Engineer: The target is a GNAT family N-acetyltransferase from Kribbella, possibly only one domain of it. Target sequence: MTTPSTTPSTTPSTTPPTTPTVTLRPMTVTEFEAWKHRNAESFAAGMGPARGLGPEEAIEVAHREVDKLLPDGRDTDQHVIWTACDGDEPVGSLWITTKPRIPFVYGLEVDEQHRGKGYGRSIMLAGEEKCRRLGHRYLDLNVFGNNTTAINLYRSLGYTVTSQQMRKVL
The starting template is an 83-residue minibinder: MKKIFKRYKLLETDKFLIYVDVHAYVENGIATVIYNLYFEDEEGEEFLSSSQVILEDFEDSDIEDFEDYAKVLYFNYLTGKNI

In silico complex, binder last:
Amino acid sequence: MTTPSTTPSTTPSTTPPTTPTVTLRPMTVTEFEAWKHRNAESFAAGMGPARGLGPEEAIEVAHREVDKLLPDGRDTDQHVIWTACDGDEPVGSLWITTKPRIPFVYGLEVDEQHRGKGYGRSIMLAGEEKCRRLGHRYLDLNVFGNNTTAINLYRSLGYTVTSQQMRKVL
Amino acid sequence: MKKIFKRYKLLETDKFLIYVDVHAYVENGIATVIYNLYFEDEEGEEFLSSSQVILEDFEDSDIEDFEDYAKVLYFNYLTGKNI
């Protein structure tokens, strides 16, 4: 990220010149159904082989778990599930729950064809602004220790670690 | 110091159980809330992850949020989500 100036002015912008502007909108029904299926697949992948479930049972459990979490689908109260757009083009999604007093990011996705272009940062900034406008003072998330790209992003956005599990190979 | 303990069974199949133990320590209106996620099967119990939340101006109504936060941690752990 750089501190660009668009003129010979002495007042530089603190906003990087290459960070794309995104907007957040509610998912369409079609977008939500595809997104929900991807989440069930991710859940099943994390559950099945390592926990002794066959692939059919794992995906069945995963769909039930997602349905329990979102009983009214994309209209589920206190869950905000957005499509992130660059202009009219969808580039990713953001899922935040406001059910706890401190809202929590359930998931941030950048569509594969749009990765590496700063959209993750843009989506998080837009989501933070939405939360700020709703009166929230904090936004929490969890990130796996091996996800170096996400850790670096969140650190650069000002997130600080509240807890950490660490392991040493002896 | 006030201490609160809750246990939530999050997923139970015929092969395993996933649950969260929540320990909250409250002093001067500030709660340190620790979520410990466990897996248990026929071979025993496995500690999966721990997370901590600091809640200012803690009230007993915040206890109702413990399970919701536990579900977030459970879902994130299993899906590997957050970029």
């Amino acid at each position: 990220m750089t501190t660009p100036s668009t003129t010979p002015s002495t007042t530089p912008s603190t906003t990087p010149p290459t960070t794309p502007t995104v907007t957040l909108r509610p998912m369409t029904v079609t977008e939500f159904e595809a997104w929900k299926h991807r989440n069930a697949e991710s859940f099943a992948a994390g559950m099945g082989p390592a926990r002794g479930l066959g692939p059919e049972e794992a995906i069945e459990v995963a769909h039930r778990e997602v349905d329990k979490l979102l009983p009214d689908g994309r209209d589920t109260d206190q869950h905000v599930i957005w499509t992130a757009c660059d202009g009219d083009e969808p580039v990713g999604s953001l899922w935040i729950t406001t059910k706890p007093r401190i809202p929590f990011v359930y998931g941030l996705e950048v569509d594969e064809q749009h990765r590496g272009k700063g959209y993750g940062r843009s989506i998080m900034l837009a989501g933070e602004e939405k939360c700020r406008r709703l009166g929230h003072r904090y936004l929490d998330l969890n990130v796996f220790g091996n996800n170096t790209t996400a850790i670096n992003l969140y650190r650069s956005l000002g997130y600080t670690v509240t807890s950490q599990q660490m392991r040493k190979v002896l | 110091m006030k201490k609160i303990f809750k246990r939530y069974k999050l997923l139970e199949t015929d092969k395993f159980l996933i649950y969260v133990d929540v320990h909250a320590y409250v002093e001067n209106g500030i709660a340190t809330v620790i979520y410990n996620l466990y897996f248990e099967d026929e071979e025993g119990e496995e500690f999966l992850s721990s997370s901590q939340v600091i809640l200012e101006d803690f009230e007993d109504s915040d206890i109702e949020d413990f399970e919701d936060y536990a579900k977030v941690l459970y879902f994130n752990y299993l899906t590997g989500k957050n970029i």
Every structure and every verdict on binding here is computed, not measured. The first candidate carries three substitutions: Leu11 to Tyr in strand 1, Glu56 to Val in strand 4 and Phe75 to Asp in helix 1. How does it fare?

Analyst: It is much less likely to bind, by the model, so the template stands. In the template, Leu11 packs against the target's Met47, Val61 and Glu65. Glu56 pairs with Arg137, hydrogen-bonds Tyr138 and reaches Arg101 through its backbone. Phe75 sits among Phe43, Val66, Leu69, Trp95 and Tyr106. None of the three replacements is placed with confidence. A charged Asp probably suits that greasy pocket badly, but the trial can't separate the three.

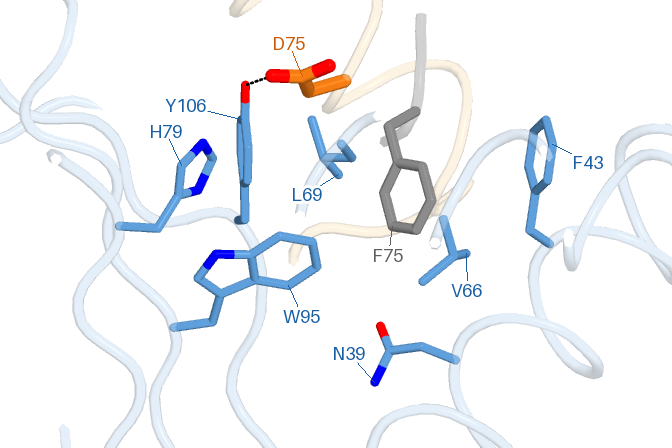
Phe75 to Asp, with the old side chain in gray, the new one in orange and target residues including Phe43, Leu69, Trp95 and Tyr106 in blue. Each close-up shows one of several predicted models, with close polar atoms joined by dashes; a bond that most other predictions lack is treated as absent in the text.

Engineer: Next, Ser51 to Asn and Leu55 to Ile in strand 4, with Tyr74 to Arg in helix 1?

Analyst: By the model, this candidate is about as likely to bind as the template, which is kept. Asn51 gains a hydrogen bond to the target's Asn142, while Ile55 loses Leu55's packing on Ile102. Tyr74 had packed on Phe43 and hydrogen-bonded Glu65; Arg74 gives up the packing for a salt bridge with Glu65. Opposite charges plausibly make up for the lost ring, though the three changes are mixed together.

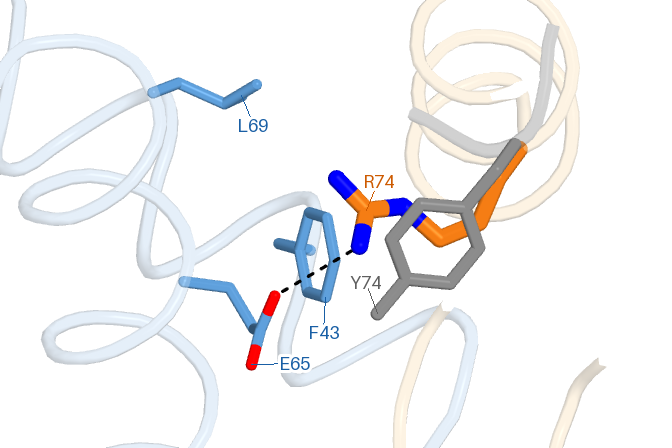
Tyr74 to Arg, shown with the target's Phe43, Glu65 and Leu69.

Engineer: What about three changes along helix 1: Asp62 to Gly, Tyr69 to Trp and Val72 to Leu?

Analyst: The model rates it less likely to bind, and the template remains. Gly62 has no side chain to keep Asp62's salt bridge with the target's Arg101. The other two gain contacts: Trp69 keeps Phe104 and adds Pro100, Ile102 and Asp140, and Leu72 adds Thr97 to Phe104 and Tyr106. The missing charge pair may outweigh those gains, but that is an inference from a combined change.

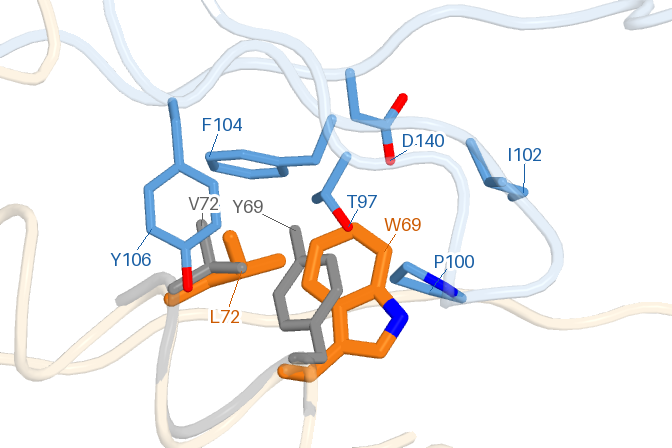
Tyr69 to Trp and Val72 to Leu, beside target residues including Pro100, Ile102, Phe104 and Tyr106.

Engineer: Now a single substitution in strand 4, Ser49 to Tyr?

Analyst: Less likely to bind, by the model; it is not carried forward. Ser49 only grazes the target's Gln165, whereas Tyr49 hydrogen-bonds Asn142 and packs on it and Phe144. Elsewhere, Leu73 loses Phe104 and Ile83 loses its backbone hydrogen bond to Asn147. Those losses may offset the new contacts, but the contacts alone don't settle it.

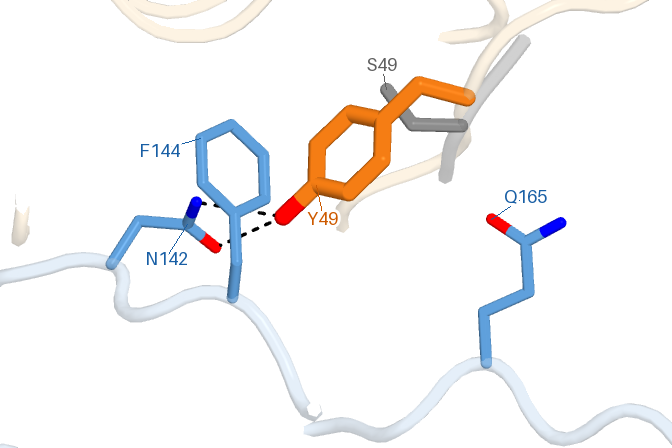
Ser49 to Tyr, with the target's Asn142, Phe144 and Gln165.

Engineer: And Leu10 to Ile in strand 1, Phe16 to Tyr in strand 2 and Tyr74 to Phe in helix 1, together?

Analyst: This one too is less likely to bind, by the model, and the template holds. Leu10's marginal approach to the target's Glu65 and Lys68 disappears. Tyr16 keeps Arg51 and Leu53 and adds Met47. Phe74 still packs on Phe43 but can no longer hydrogen-bond Glu65. Nothing here singles out a cause.

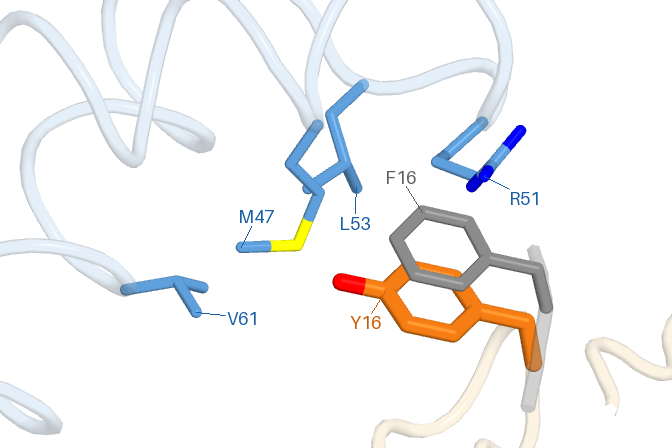
Phe16 to Tyr, near the target's Met47, Arg51, Leu53 and Val61.

Engineer: Ile83 to Val, in the loop at the very end of the chain?

Analyst: The model sees no real difference in how likely it is to bind, and the template is retained. Ile83 packs on the target's Leu108 and Tyr154, with a backbone hydrogen bond to Asn147. Val83 settles on Val105 and Gly107 instead. Both are greasy side chains of similar size, which may be why the swap is tolerated.

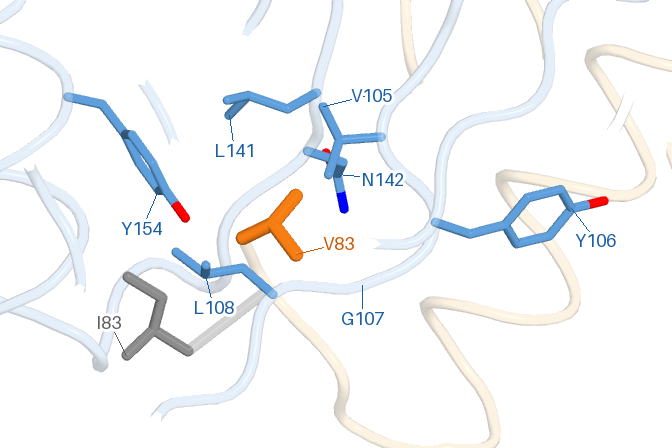
Ile83 to Val, with the old binder laid onto the new pose and target residues including Val105, Gly107, Leu108 and Tyr154.

Engineer: Then Leu10 to Met in strand 1, Ile18 to Phe in strand 2 and Ser49 to Tyr in strand 4?

Analyst: It is more likely to bind, by the model, and becomes the new template with all three substitutions. Met10 stays as marginal as Leu10. Phe18 packs on the target's Arg51, where Ile18 touched nothing, and Tyr49 packs on Phe144. Ser51 now hydrogen-bonds Asn142, and Tyr69 hydrogen-bonds the backbone of Ile102. The two added rings may help by widening the contact, but no single change earns the credit; Tyr49 on its own did not help.

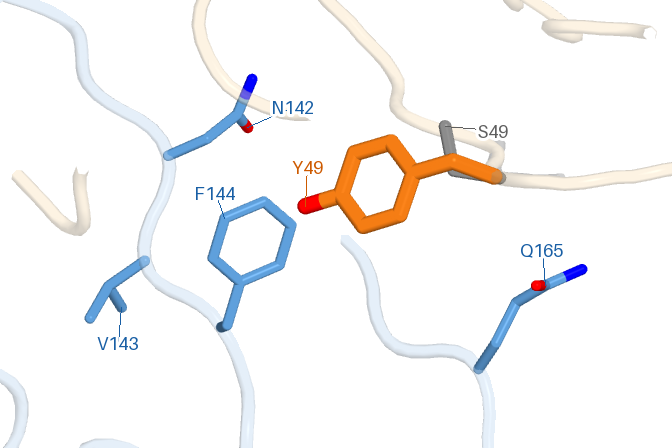
Ser49 to Tyr, with the target's Asn142, Val143, Phe144 and Gln165.

Engineer: On that template, Ser51 to Val in strand 4?

Analyst: About equally likely to bind, by the model, so the template does not change. Val51 cannot make Ser51's hydrogen bond to the target's Asn142. Meanwhile, Lys15 gains a salt bridge with Glu57 and Phe18 packs on Met47, which perhaps balances the loss.

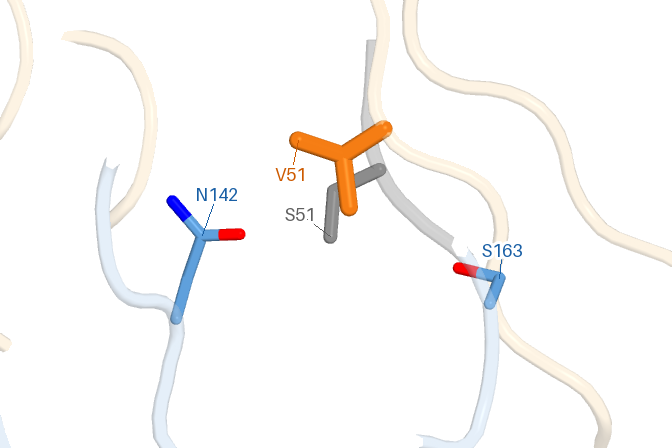
Ser51 to Val, beside the target's Asn142 and Ser163.

Engineer: Tyr69 to Ala, alone, in helix 1?

Analyst: The candidate is less likely to bind, by the model, and is set aside. Tyr69 packs on the target's Pro100 and Phe104 and hydrogen-bonds the backbone of Ile102. Ala69 keeps no steady contact, presumably because it is too small and has no polar group to offer. With only one substitution, the drop belongs to this position.

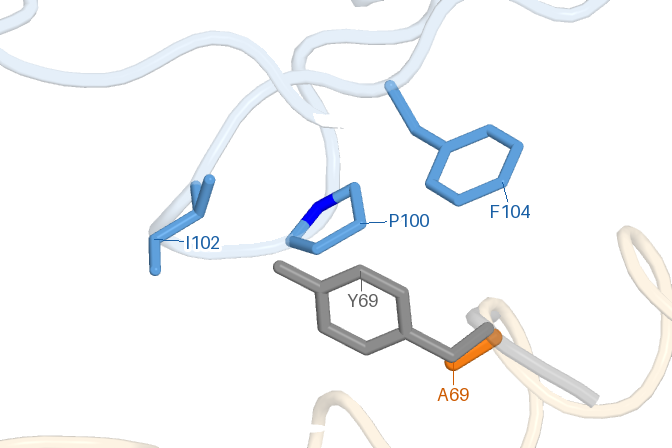
Tyr69 to Ala, with the target's Pro100, Ile102 and Phe104.

Engineer: Ser50 to Arg in strand 4, with Val72 to Leu and Phe75 to Val in helix 1?

Analyst: Much less likely to bind, by the model; the template stays. Arg50, like Ser50, only skims the target's Gln165. Leu72 keeps Phe104 and Tyr106 and adds Thr97 and Pro100. Val75 holds Phe43, Leu69 and Tyr106 but loses Asn39, Val66 and Trp95. A smaller side chain probably fills that pocket less well, though its share of the drop is unknown.

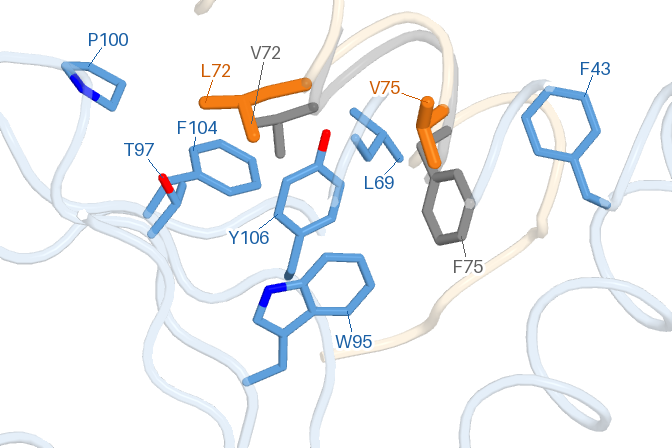
Phe75 to Val and Val72 to Leu, among target residues including Phe43, Trp95, Phe104 and Tyr106.

Engineer: Asp65 to Lys, Tyr69 to Lys and Phe75 to Ala, all in helix 1?

Analyst: By the model, that is less likely to bind, and nothing is carried over. Asp65 packs on the target's Pro100 and hydrogen-bonds the backbone of Arg101; Lys65 merely brushes Lys99 and Arg101, an unfavorable match of like charges. Lys69 gains a salt bridge with Asp140 but loses Phe104. Ala75 retains only Phe43 and Tyr106. The three effects cannot be untangled.

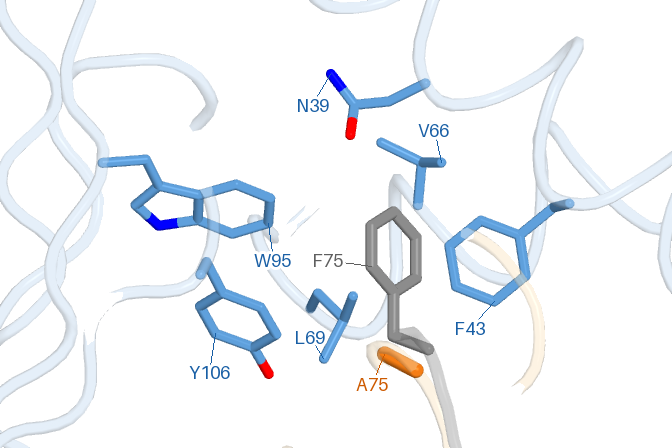
Phe75 to Ala, with target residues including Phe43, Val66, Leu69, Trp95 and Tyr106.

Engineer: Ile54 to Glu, a single change in strand 4?

Analyst: The model finds it more likely to bind, so Glu54 joins the template. Yet Glu54 barely nears the target's Ile102, just as Ile54 did. Elsewhere, Lys15 pairs with Glu57 and Asp65 packs on Arg101, while Tyr49 loses Phe144 and Ser51 loses Asn142. These mixed shifts don't explain the gain.

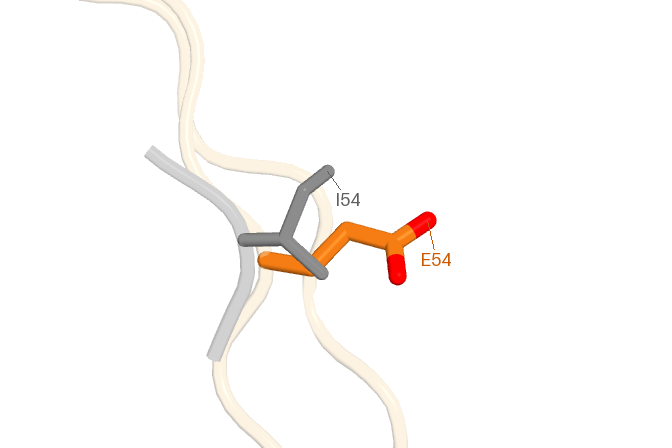
Ile54 to Glu, with no target residue close enough to be drawn.

Engineer: Phe16 to Leu in strand 2, Asn76 to Lys in helix 1 and Lys81 to Thr in the loop after it?

Analyst: Binding is much less likely, by the model, and the template is unchanged. Leu16 still packs on the target's Leu53. Lys76 keeps Phe104, Tyr106 and the hydrogen bond to Tyr106's backbone, and adds Asn142. Thr81 grazes Tyr106 where Lys81 grazed Phe144. Tyr69 loses its hydrogen bond to Asp140, but the contacts don't account for so large a fall.

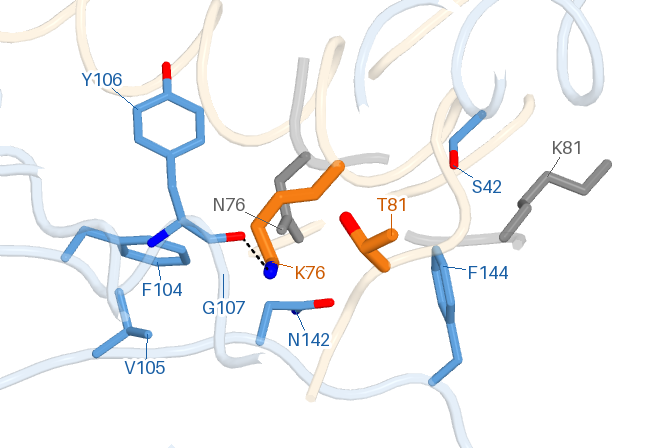
Asn76 to Lys and Lys81 to Thr, near target residues including Phe104, Tyr106, Asn142 and Phe144.

Engineer: Phe39 to Tyr in strand 3, with Asp68 to Glu and Tyr69 to Glu in helix 1?

Analyst: Again much less likely to bind, by the model, and the template survives. Tyr39 packs on the target's Arg51 as Phe39 did. Glu68 still packs on Lys99 and Pro100 and adds hydrogen bonds to His79, Thr97 and Tyr106. Glu69 keeps Pro100 but loses Phe104 and the hydrogen bond to Asp140. A negative charge near Asp140 is a likely liability, though not an isolated one.

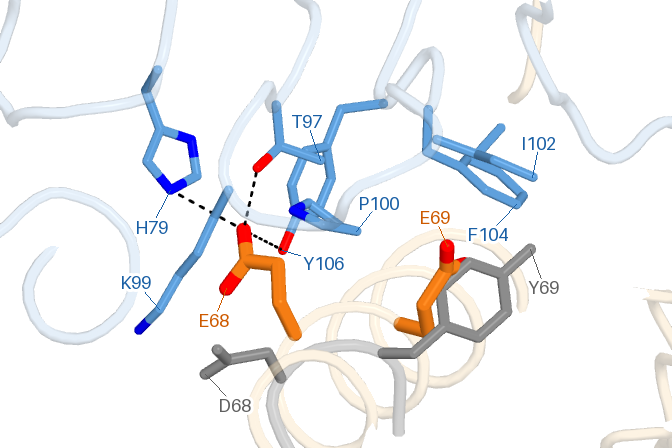
Asp68 to Glu and Tyr69 to Glu, with target residues including His79, Lys99, Pro100 and Phe104.

Engineer: Leu55 to Phe in strand 4, plus Tyr74 to Trp and Leu78 to Val in helix 1?

Analyst: This is less likely to bind, by the model, and is dropped. Phe55 still packs on the target's Ile102, and Val78 keeps Phe43 and Met47 while adding Gly46. Trp74 packs on Phe43 and Glu65 without Tyr74's hydrogen bond to Glu65. Away from these sites, Glu56 loses its salt bridge with Arg137 and its hydrogen bond to Tyr138, which may contribute.

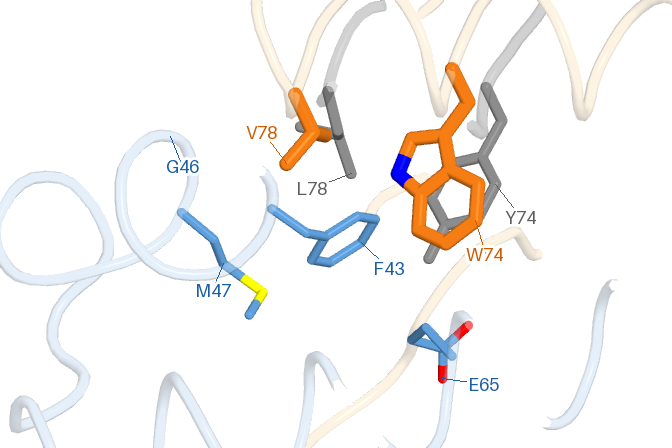
Leu78 to Val and Tyr74 to Trp, with the target's Phe43, Gly46, Met47 and Glu65.

Engineer: Phe5 to Tyr in strand 1, His23 to Lys in strand 2 and Tyr74 to Phe in helix 1?

Analyst: More likely to bind, by the model, and all three enter the template. Positions 5 and 23 touch no target residue before or after. Phe74 keeps its packing on the target's Phe43 but loses the hydrogen bond to Glu65, while Leu11 gains Phe43. The contacts don't explain the improvement or show which change matters.

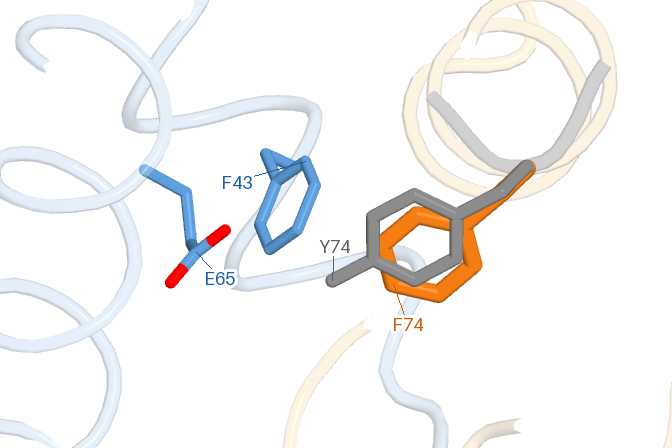
Tyr74 to Phe, with the target's Phe43 and Glu65.

Engineer: Which design is best overall?

Analyst: This last template, which the model rates much more likely to bind than the starting design. It carries Phe5 to Tyr, Leu10 to Met, Ile18 to Phe, His23 to Lys, Ser49 to Tyr, Ile54 to Glu and Tyr74 to Phe. Final sequence: MKKIYKRYKMLETDKFLFYVDVKAYVENGIATVIYNLYFEDEEGEEFLYSSQVELEDFEDSDIEDFEDYAKVLFFNYLTGKNI

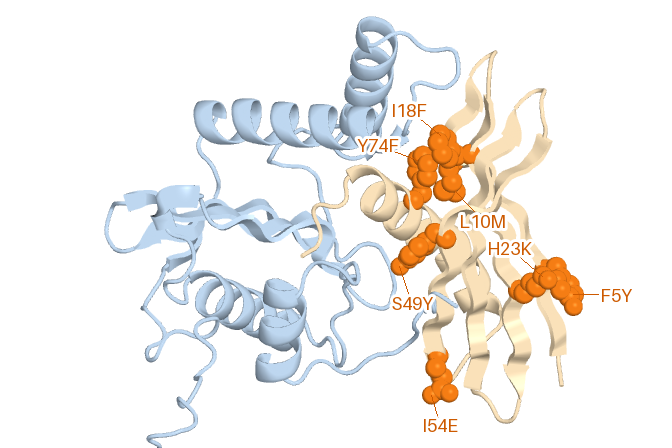
The whole final complex, with the target in pale blue, the binder in pale orange and the side chains that differ from the start as orange spheres.

Engineer: What does this target want from a binder?

Analyst: The predictions favor a helix with a greasy, aromatic face. Phe75 fills the pocket of Phe43, Val66, Leu69, Trp95 and Tyr106; Asp, Val and Ala there all come with losses, though always in company. Tyr69 is the best-supported position, since Ala alone does worse. Trp, Lys and Glu also appear only in weaker candidates, so an aromatic ring is not enough by itself. Leu11, Phe74 and Leu78 pack around Phe43, but position 74 is less strict: Arg was neutral in a mixed candidate.

Around that core, the target's Lys99, Arg101 and Arg137 call for acidic partners, here Asp68, Asp62 and Glu56, while Asp65 hydrogen-bonds Arg101's backbone. Removing or reversing those charges looks unwise, although no trial isolates it. Lys15 suits the target's Glu57.

At the edges, Ser51 and Ile83 tolerate change. Tyr49 seems to depend on its surroundings, failing alone but succeeding alongside Met10 and Phe18. Glu54 helps by itself for reasons the contacts don't reveal. What to avoid, then, is a small or acidic residue at 69, a shrunken or charged one at 75, and positive charge facing Lys99 and Arg101.